Nanobody mutations against a stress-response A/B barrel domain-containing protein

Target, stress-response A/B barrel domain-containing protein: MIKHIVMWRLNDSAYGRSKSENAVKLKNKLLAMKGKVNGLINIEVGFDFSNEKDSCDVVLYSEFEGKQALKEYQLHPDHEEIKRWLSEVRYERRVVDYEI

Starting nanobody (each chain is numbered sequentially): QVQLQESGGGLVQPGGSLRLSCAASGRIFSDYSMSWFRQAPGKEREFVAVAFRGESGAFYADSVQGRFTVSRDDAKNTVYLQMNSLKPEDTAVYYCAIKLRPDGRPSTDYWGQGTQVTVSA

Structure prediction before any mutation:
């Protein structure tokens, strides 16, 4: 099983919308990937409540059957569209991919 | 610093077409997405379109989808907004914008001075 965890920090505004509005749109766009990729087992998106100096704003937690499924997710046209849209919304991205 | 100069605004009849240009200076244009916003009198500035950096495509506000086309010429550091099927509701000052992304810090928006587009009979 592959775990794919991504954290973002978001700009105060993008597309004429606030950080919180864009965080909700990001969540909805990511959750819409559910059922589009064979081997995508679980997908969860959370919003930070701590608001610490080192906090990010949004986290993706996802699980895949294997590395090939993760690759297919990352190459999916809908995922590419999310990535392009998100390029205006976020200013930082951190990722950890690990196997268990 | 970056400087952005819009041009191509004017008066046009409903159903007409107009092409806006925005020239950028002081930075390598290909590293940035270029956006169009507009502000009608008494309203807040609203998003119109973005030409993503490189050849990564575009994204449009619902109100202009199918009527407006954004494109870019990275060799000339210029972004274009082709506006077709213009409506009186499209009357606004049109601004181009670039989002600068300092490493590890929130992005900063830079705006041009704007160009007036008026759609009336």
């Amino acid at each position: 099983m592959i775990k794919h965890i991504v954290m973002w920090r978001l700009n105060d505004s993008a597309y004429g919308r606030s950080k919180s509005e864009n965080a909700v749109k990001l969540k909805n766009k990511l959750l819409a990937m559910k059922g589009k990729v064979n081997g995508l087992i679980n997908i969860e998106v959370g919003f930070d409540f701590s608001n610490e100096k080192d906090s990010c704003d949004v986290v993706l937690y996802s699980e895949f059957e294997g590395k090939q499924a993760l690759k297919e997710y990352q190459l999916h046209p809908d995922h590419e569209e999310i990535k392009r849209w998100l390029s205006e919304v976020r200013y930082e991205r951190r990722v950890v991919d690990y196997e268990i | 610093q970056v400087q952005l100069q819009e041009s191509g605004g004017g008066l046009v009849q409903p159903g007409g077409s107009l092409r806006l240009s925005c020239a950028a200076s002081g930075r390598i244009f290909s590293d940035y997405s270029m956006s169009w916003f507009r502000q009608a009198p008494g309203k807040e500035r609203e998003f119109v379109a973005v030409a993503f950096r490189g050849e990564s495509g575009a994204f449009y506000a619902d109100s202009v989808q199918g009527r407006f086309t954004v494109s870019r010429d990275d060799a000339k550091n210029t972004v274009y907004l082709q506006m077709n099927s213009l409506k009186p509701e499209d009357t606004a000052v049109y601004y181009c914008a670039i989002k600068l992304r300092p490493d590890g810090r929130p992005s900063t928006d830079y705006w041009g001075q704007g160009t007036q587009v008026t759609v009336s009979a």

All structures and outcomes here came from computing and comparing modelled complexes, and none was measured.

Trial 1. With serine 35 to alanine, phenylalanine 52 to histidine, serine 56 to threonine and glycine 104 to asparagine, the nanobody's predicted association with the target deteriorated sharply. In CDR2, Phe52 and Ser56 had rested against the target's helical Arg84, with Ser56 also making a backbone hydrogen bond, while Ser35 and Gly104 had only grazed the target. The variant could not be placed reliably, and no one mutation could be blamed. The starting sequence remained the working design.

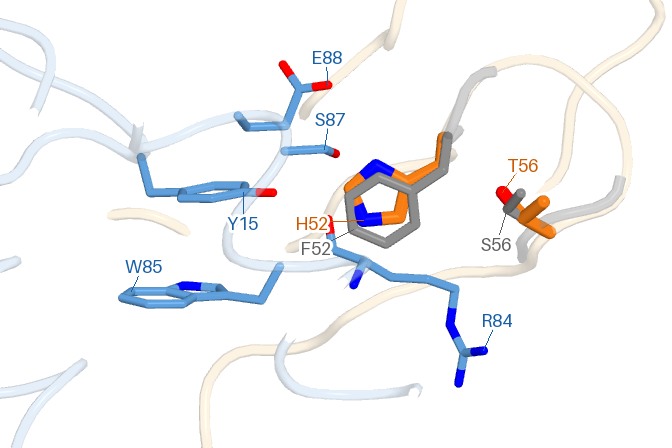
Phenylalanine 52 to histidine and serine 56 to threonine near target Arg84 and Glu88, with old side chains gray, new ones orange and target residues blue. Dashes in these pictures mark polar contacts in a single prediction; the text goes by what most predictions agree on, which may be fewer bonds.

Trial 2. With lysine 99 to histidine in CDR3, the nanobody was expected to bind much less tightly. Lys99 had donated a hydrogen bond to the backbone of Ser13 in a target loop. Histidine is shorter and mostly uncharged, so it may have been unable to reach. No dependable complex emerged, and lysine stayed.

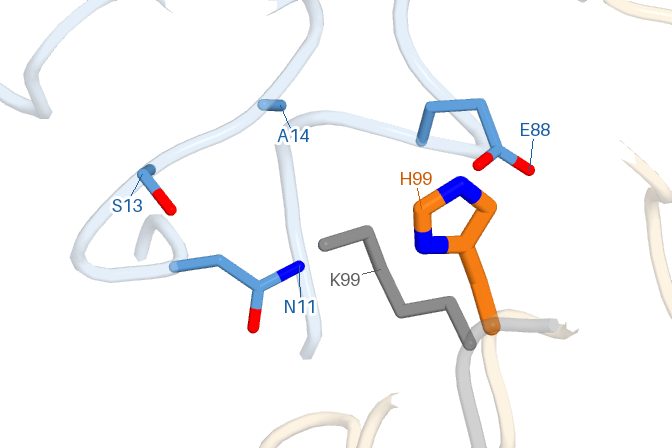
Lysine 99 to histidine, overlaid on the earlier pose, near target Ser13 and Glu88.

Trial 3. Per the model, glutamate 55 to aspartate in CDR2 probably boosted affinity. Neither residue had a steady contact with the target. Nearby, the nanobody's Phe52 gained packing against target Glu88, while its Ser56 lost both the hydrogen bond and the packing with Arg84. The shorter side chain may have resettled the loop, though this exchange did not clearly explain the gain. Asp55 entered the working design.

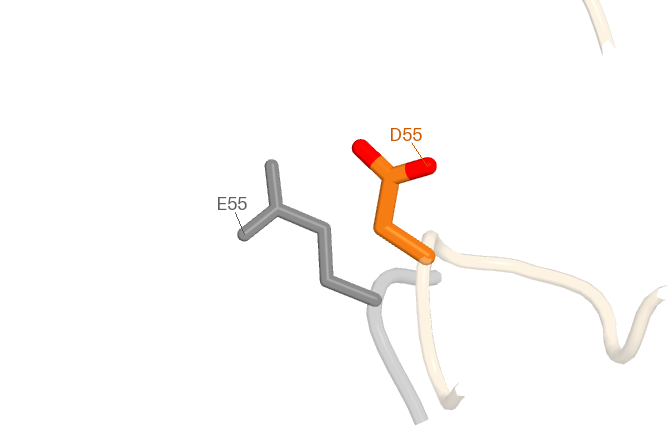
Glutamate 55 to aspartate, with no target residue close enough to draw.

Trial 4. When it came to proline 106 to asparagine in CDR3, predicted binding got worse. Asn106 kept proline's packing against Tyr91, on a target strand, and added hydrogen bonds to target Asp12. However, the nanobody's Arg101 moved against Tyr91, giving up its hydrogen bond to the Ser87 backbone and its salt bridge with Glu88. Proline's rigid ring may have been holding CDR3 in a shape worth more than the new bonds. It was retained.

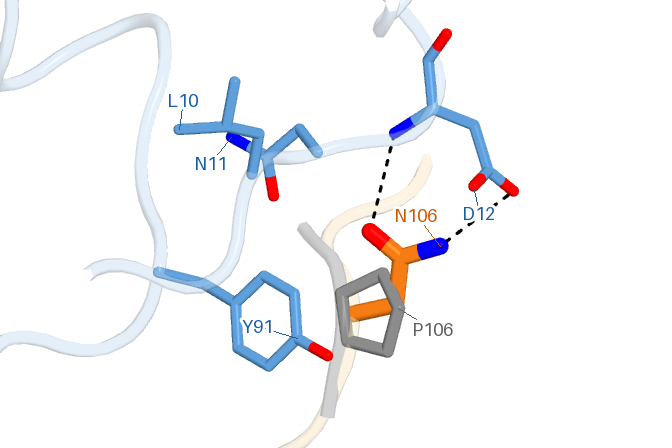
Proline 106 to asparagine beside target Asn11, Asp12 and Tyr91.

Trial 5. With phenylalanine 59 to asparagine, glycine 104 to alanine, proline 106 to threonine and serine 107 to threonine, the modelled association deteriorated greatly. Phe59 in CDR2 had packed against the target's Tyr15 and Trp85. In CDR3, Pro106 had leaned on target Tyr91, Gly104 had brushed it, and Ser107 had hydrogen-bonded to target Asn11. Disturbing both loops left no trustworthy pose and no way to separate the effects. The set was dropped.

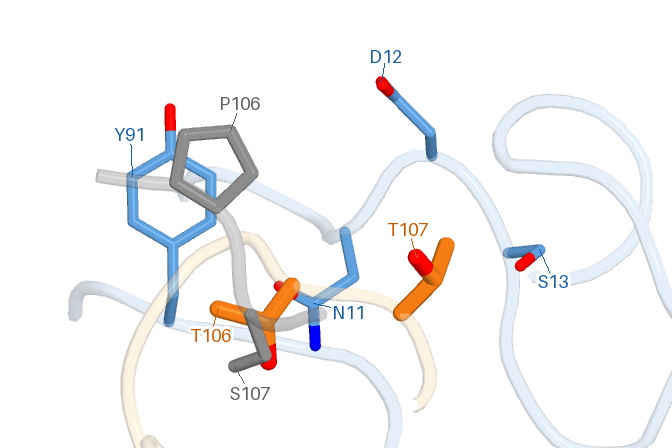
Serine 107 to threonine and proline 106 to threonine, overlaid on the earlier pose, near target Asn11 and Tyr91.

Trial 6. With proline 106 to phenylalanine, the nanobody was expected to bind far more weakly. An aromatic ring can in principle stack on a tyrosine such as the target's Tyr91, but the variant found no reliable placement. Like asparagine, phenylalanine removed proline's backbone constraint, and its bulk may have added to the cost. Pro106 stayed.

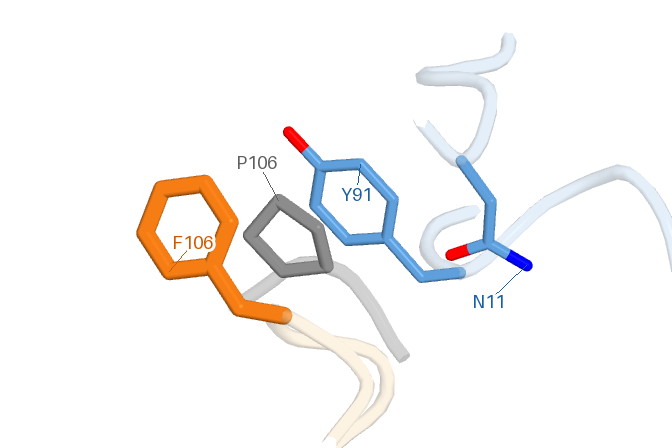
Proline 106 to phenylalanine near target Asn11 and Tyr91.

Trial 7. Per the model, lysine 99 to arginine probably raised affinity substantially. In the working design, Lys99 by now only skimmed the target's Asn11, Ser13 and Glu88. Arg99 hydrogen-bonded to the backbones of Ser13 and Glu88, and also packed and formed a salt bridge with Glu88. Its long reach and multiple donors seemed to let it span the target's loop and helix, as neither lysine nor histidine had.

Elsewhere in the nanobody, Val50 settled against target Tyr15 and Phe59 extended to Glu81 and Arg84, while Phe52 left Arg84. Arg99 was carried forward.

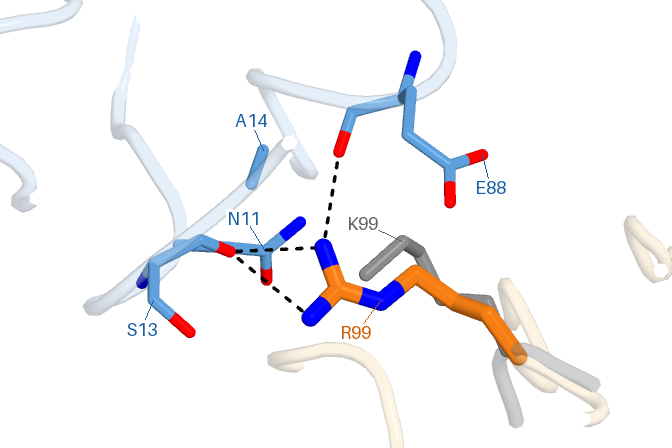
Lysine 99 to arginine near target Asn11, Ser13 and Glu88.

Trial 8. As for phenylalanine 52 to arginine, arginine 99 to lysine, arginine 101 to leucine and arginine 105 to threonine, predicted binding got much worse, with no credible pose. Phe52, Arg99 and Arg101 had all engaged the target's Glu88, whereas Arg105 had hardly reached Tyr91. Leucine could supply neither Arg101's salt bridge nor its hydrogen bonds to target Ser87, and Lys99 undid the previous gain. Both were plausible causes, though neither was isolated. None of the four was kept.

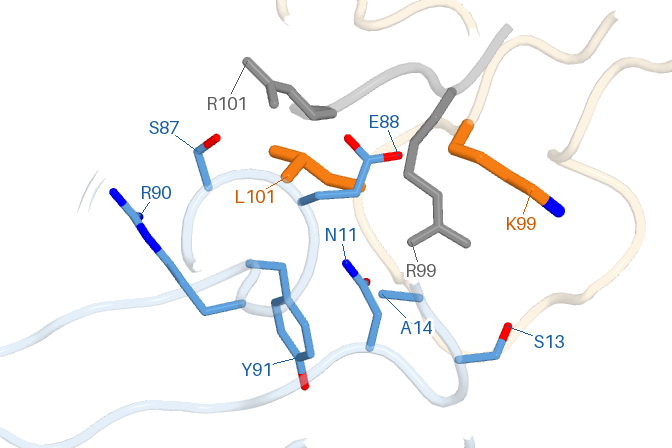
Arginine 99 to lysine and arginine 101 to leucine, overlaid on the earlier pose, near target Ser13, Ser87 and Glu88.

Trial 9. With methionine 34 to valine in CDR1, the predicted association deteriorated markedly. Neither residue made steady target contact, yet the nanobody's Val50 came away from target Tyr15, and Phe59 from Glu81 and Arg84, while Phe52 returned to Arg84. This position usually points into a nanobody's core, so a smaller, branched residue may have shifted the binding surface from beneath. Met34 was retained.

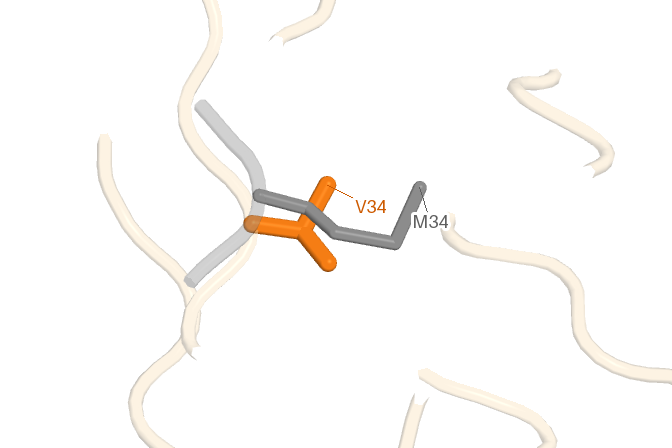
Methionine 34 to valine, with no target residue within drawing range.

Trial 10. With serine 107 to leucine, the nanobody was expected to bind much less tightly, and its position on the target became uncertain. Ser107 had held the target's Asn11 through both backbone and side-chain hydrogen bonds. Leucine has no hydroxyl and probably crowded this close polar pairing. Serine stayed.

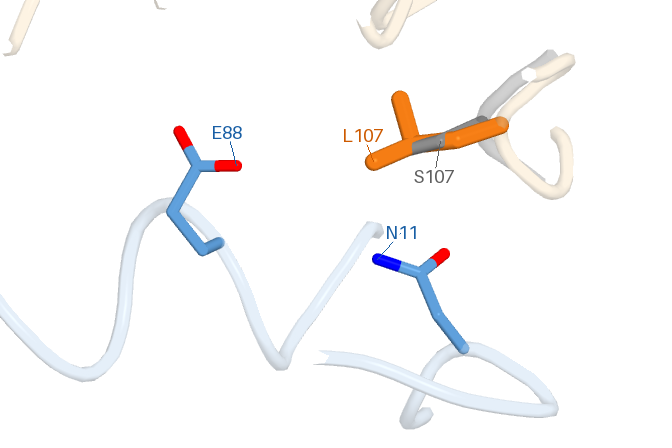
Serine 107 to leucine near target Asn11 and Glu88.

Trial 11. Per the model, serine 33 to histidine in CDR1 probably lowered affinity a great deal. Ser33 had hydrogen-bonded to the target's Glu88, which Phe52, Arg99 and Arg101 of the nanobody also surrounded. Histidine can donate such a bond, but its ring probably did not fit among them. The variant gave no convincing complex and was discarded.

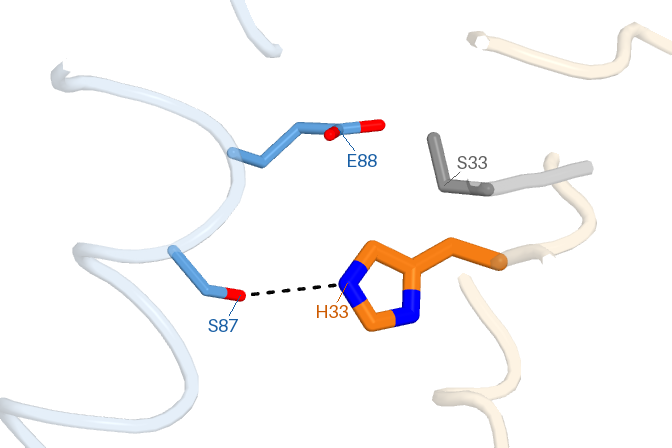
Serine 33 to histidine beside target Ser87 and Glu88.

Trial 12. When it came to arginine 105 to lysine in CDR3, predicted binding stayed about where it was. Both residues made only glancing contact with the target's Tyr91, so swapping one long, positive side chain for another apparently disturbed little. The working design kept Arg105.

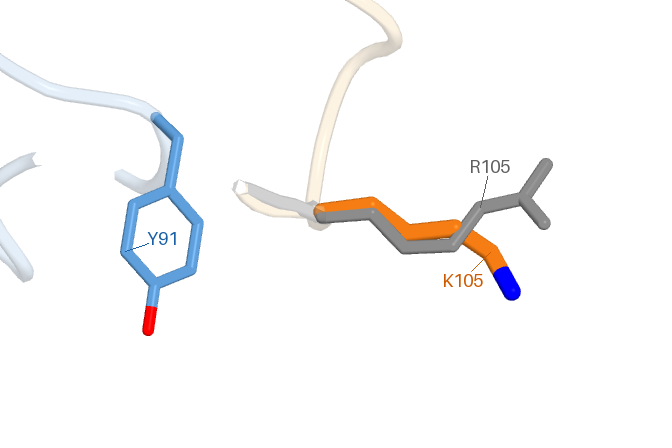
Arginine 105 to lysine near target Tyr91.

Trial 13. With glycine 104 to arginine, the modelled association seemed to hold. Gly104 now shared a backbone-to-backbone hydrogen bond with the target's Tyr91, and arginine preserved it. The new side chain packed against target Glu92 and Arg94, but brought its positive charge close to that of Arg94, and the nanobody's Asp103 lost a salt bridge with target Arg90. Gains and costs may have cancelled, and glycine remained.

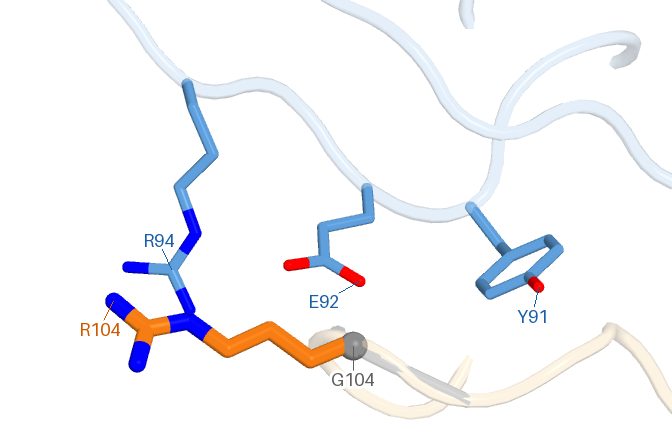
Glycine 104 to arginine beside target Tyr91, Glu92 and Arg94.

Trial 14. With phenylalanine 59 to serine, the nanobody was expected to bind less tightly. The phenyl ring had covered the target's Tyr15, Glu81, Arg84 and Trp85, whereas serine scarcely reached Tyr15. The nanobody's Phe52 regained Arg84, but Arg99 lost its packing with Glu88 and Asp103 its bridge to Arg90. Uncovering that largely aromatic patch was the likely cost, and Phe59 stayed.

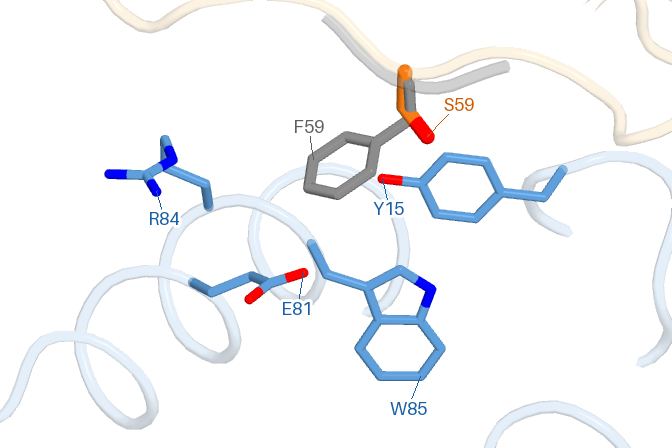
Phenylalanine 59 to serine near target Tyr15, Glu81, Arg84 and Trp85.

Trial 15. Per the model, aspartate 103 to asparagine in CDR3 probably did not alter affinity much. Asp103's salt bridge with the target's Arg90 gave way to faint contact with Arg90 and Tyr91. The bridge evidently contributed little, as is common for charge pairs exposed to water. The working design was unchanged.

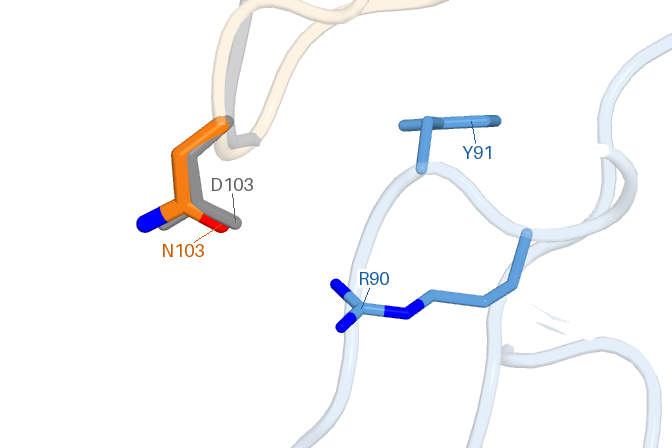
Aspartate 103 to asparagine near target Arg90 and Tyr91.

Trial 16. As for proline 106 to tryptophan, predicted binding got far worse. Proline's contact with the target's Tyr91 was replaced by no dependable pose at all. Together with asparagine and phenylalanine, this suggested that the site needed proline's compact, rigid shape more than extra surface. Pro106 was kept.

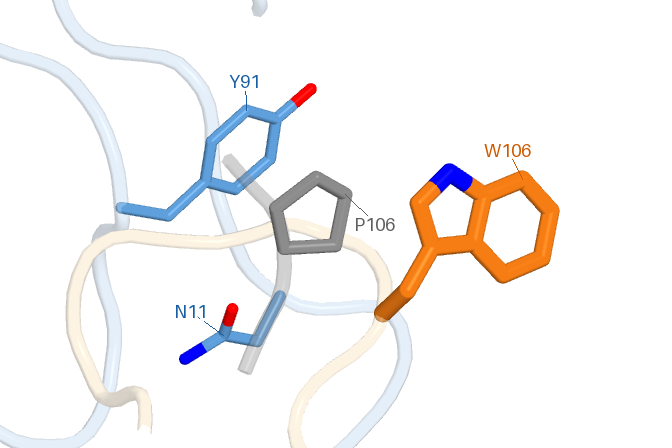
Proline 106 to tryptophan near target Asn11 and Tyr91.

Trial 17. With tyrosine 32 to asparagine, phenylalanine 52 to leucine, arginine 53 to proline and arginine 101 to lysine, the predicted association improved. Positions 32 and 53 had no steady target contact before or after. Leu52 packed against both Arg84 and Glu88 on the target, where phenylalanine had reached only Glu88, and the nanobody's Val50 also gained Glu88. Lys101 kept the hydrogen bond to the target's Ser87 backbone and the salt bridge with Glu88, but lost arginine's other Ser87 contacts.

Arg99 gave up its packing and salt bridge with Glu88, and Asp103 its bridge to Arg90. A closer nonpolar fit against the helix may have outweighed these losses, though no single mutation could be credited. All four entered the working design.

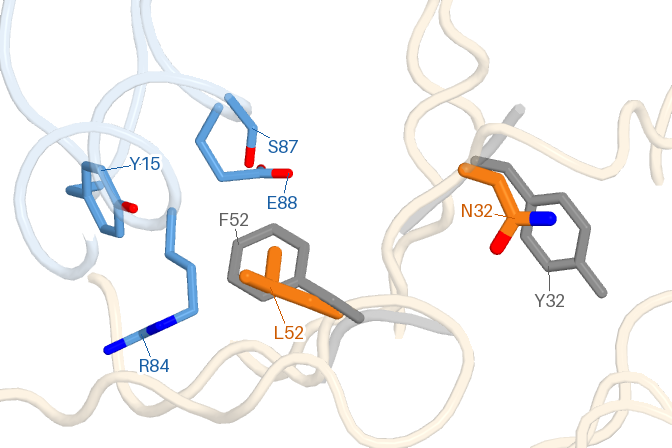
Phenylalanine 52 to leucine and tyrosine 32 to asparagine, with target Tyr15, Arg84, Ser87 and Glu88.

Trial 18. With phenylalanine 59 to aspartate, the nanobody was expected to bind far less tightly. Asp59 still touched the target's Tyr15 and formed a salt bridge with Arg84, but it lost Trp85 and sat close to the like charge of Glu81. The nanobody's Val50 also slipped off Glu88. As with serine, losing the ring was probably costly, and repulsion may explain the larger drop here. Phe59 remained.

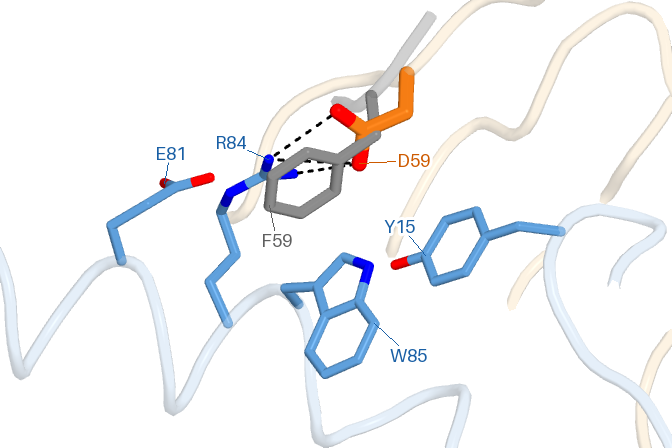
Phenylalanine 59 to aspartate near target Tyr15, Glu81, Arg84 and Trp85.

Trial 19. Per the model, combining leucine 52 to tyrosine, serine 56 to glycine, arginine 99 to lysine and leucine 100 to methionine probably lowered affinity sharply. Tyr52 kept leucine's packing and added a hydrogen bond to the target's Tyr15, while positions 56 and 100 had little or no contact either way. Lys99 rested on target Glu88 but lacked arginine's hydrogen bonds to the Ser13 and Glu88 backbones. Val50 also lost Tyr15, and Phe59 lost Arg84. Trial 7 made Lys99 a likely contributor, though it was not isolated here. The set was dropped.

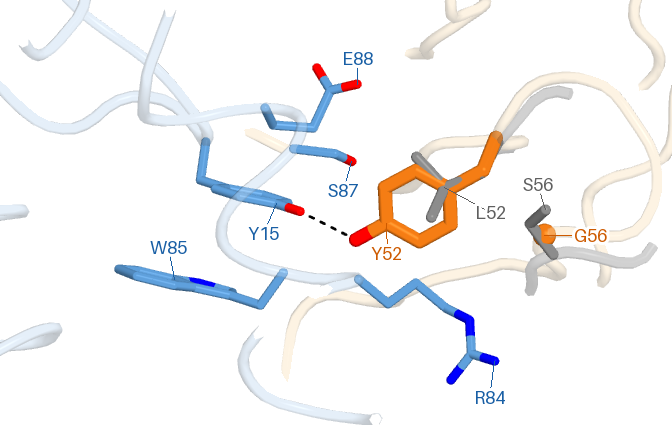
Leucine 52 to tyrosine and serine 56 to glycine near target Tyr15, Arg84 and Glu88.

The best design overall came from trial 17 and carried Asn32, Leu52, Pro53, Asp55, Arg99 and Lys101. It had a confidently modelled interface and was predicted to bind far better than the starting nanobody.

Final sequence: QVQLQESGGGLVQPGGSLRLSCAASGRIFSDNSMSWFRQAPGKEREFVAVALPGDSGAFYADSVQGRFTVSRDDAKNTVYLQMNSLKPEDTAVYYCAIRLKPDGRPSTDYWGQGTQVTVSA

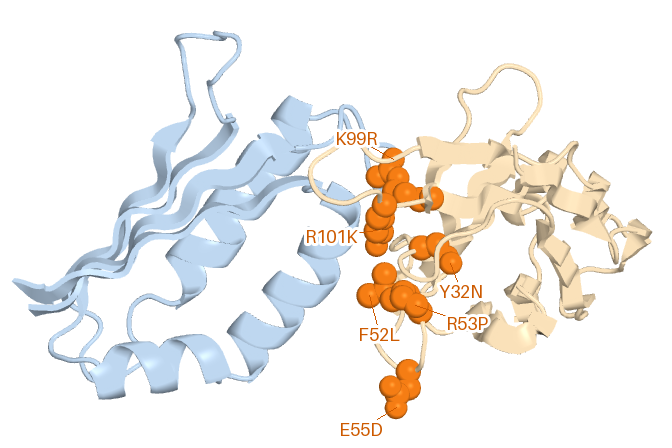
The whole final complex, with the target pale blue, the nanobody pale orange and side chains that differ from the start as orange spheres.

The predictions favored a binder that surrounded the target's Glu88, using a small hydrogen-bonding serine at 33, nonpolar residues at 50 and 52, and a long positive side chain at 101 that also reached the Ser87 backbone. At 99 they favored arginine, linking the backbones of target Ser13 and Glu88. The target's patch of Tyr15, Glu81, Arg84 and Trp85 was best covered by phenylalanine at 59, with Val50 and framework Phe47 also against Tyr15. Further along CDR3, they favored proline at 106 against target Tyr91 and serine at 107 against Asn11.

Binder positions 103 to 105 tolerated the single mutations tried. The predictions argued against bulk at 33, 106 or 107, histidine or lysine at 99, small polar or acidic residues at 59, and replacing Met34 with valine. A new hydrogen bond or salt bridge did not make up for disturbing these positions.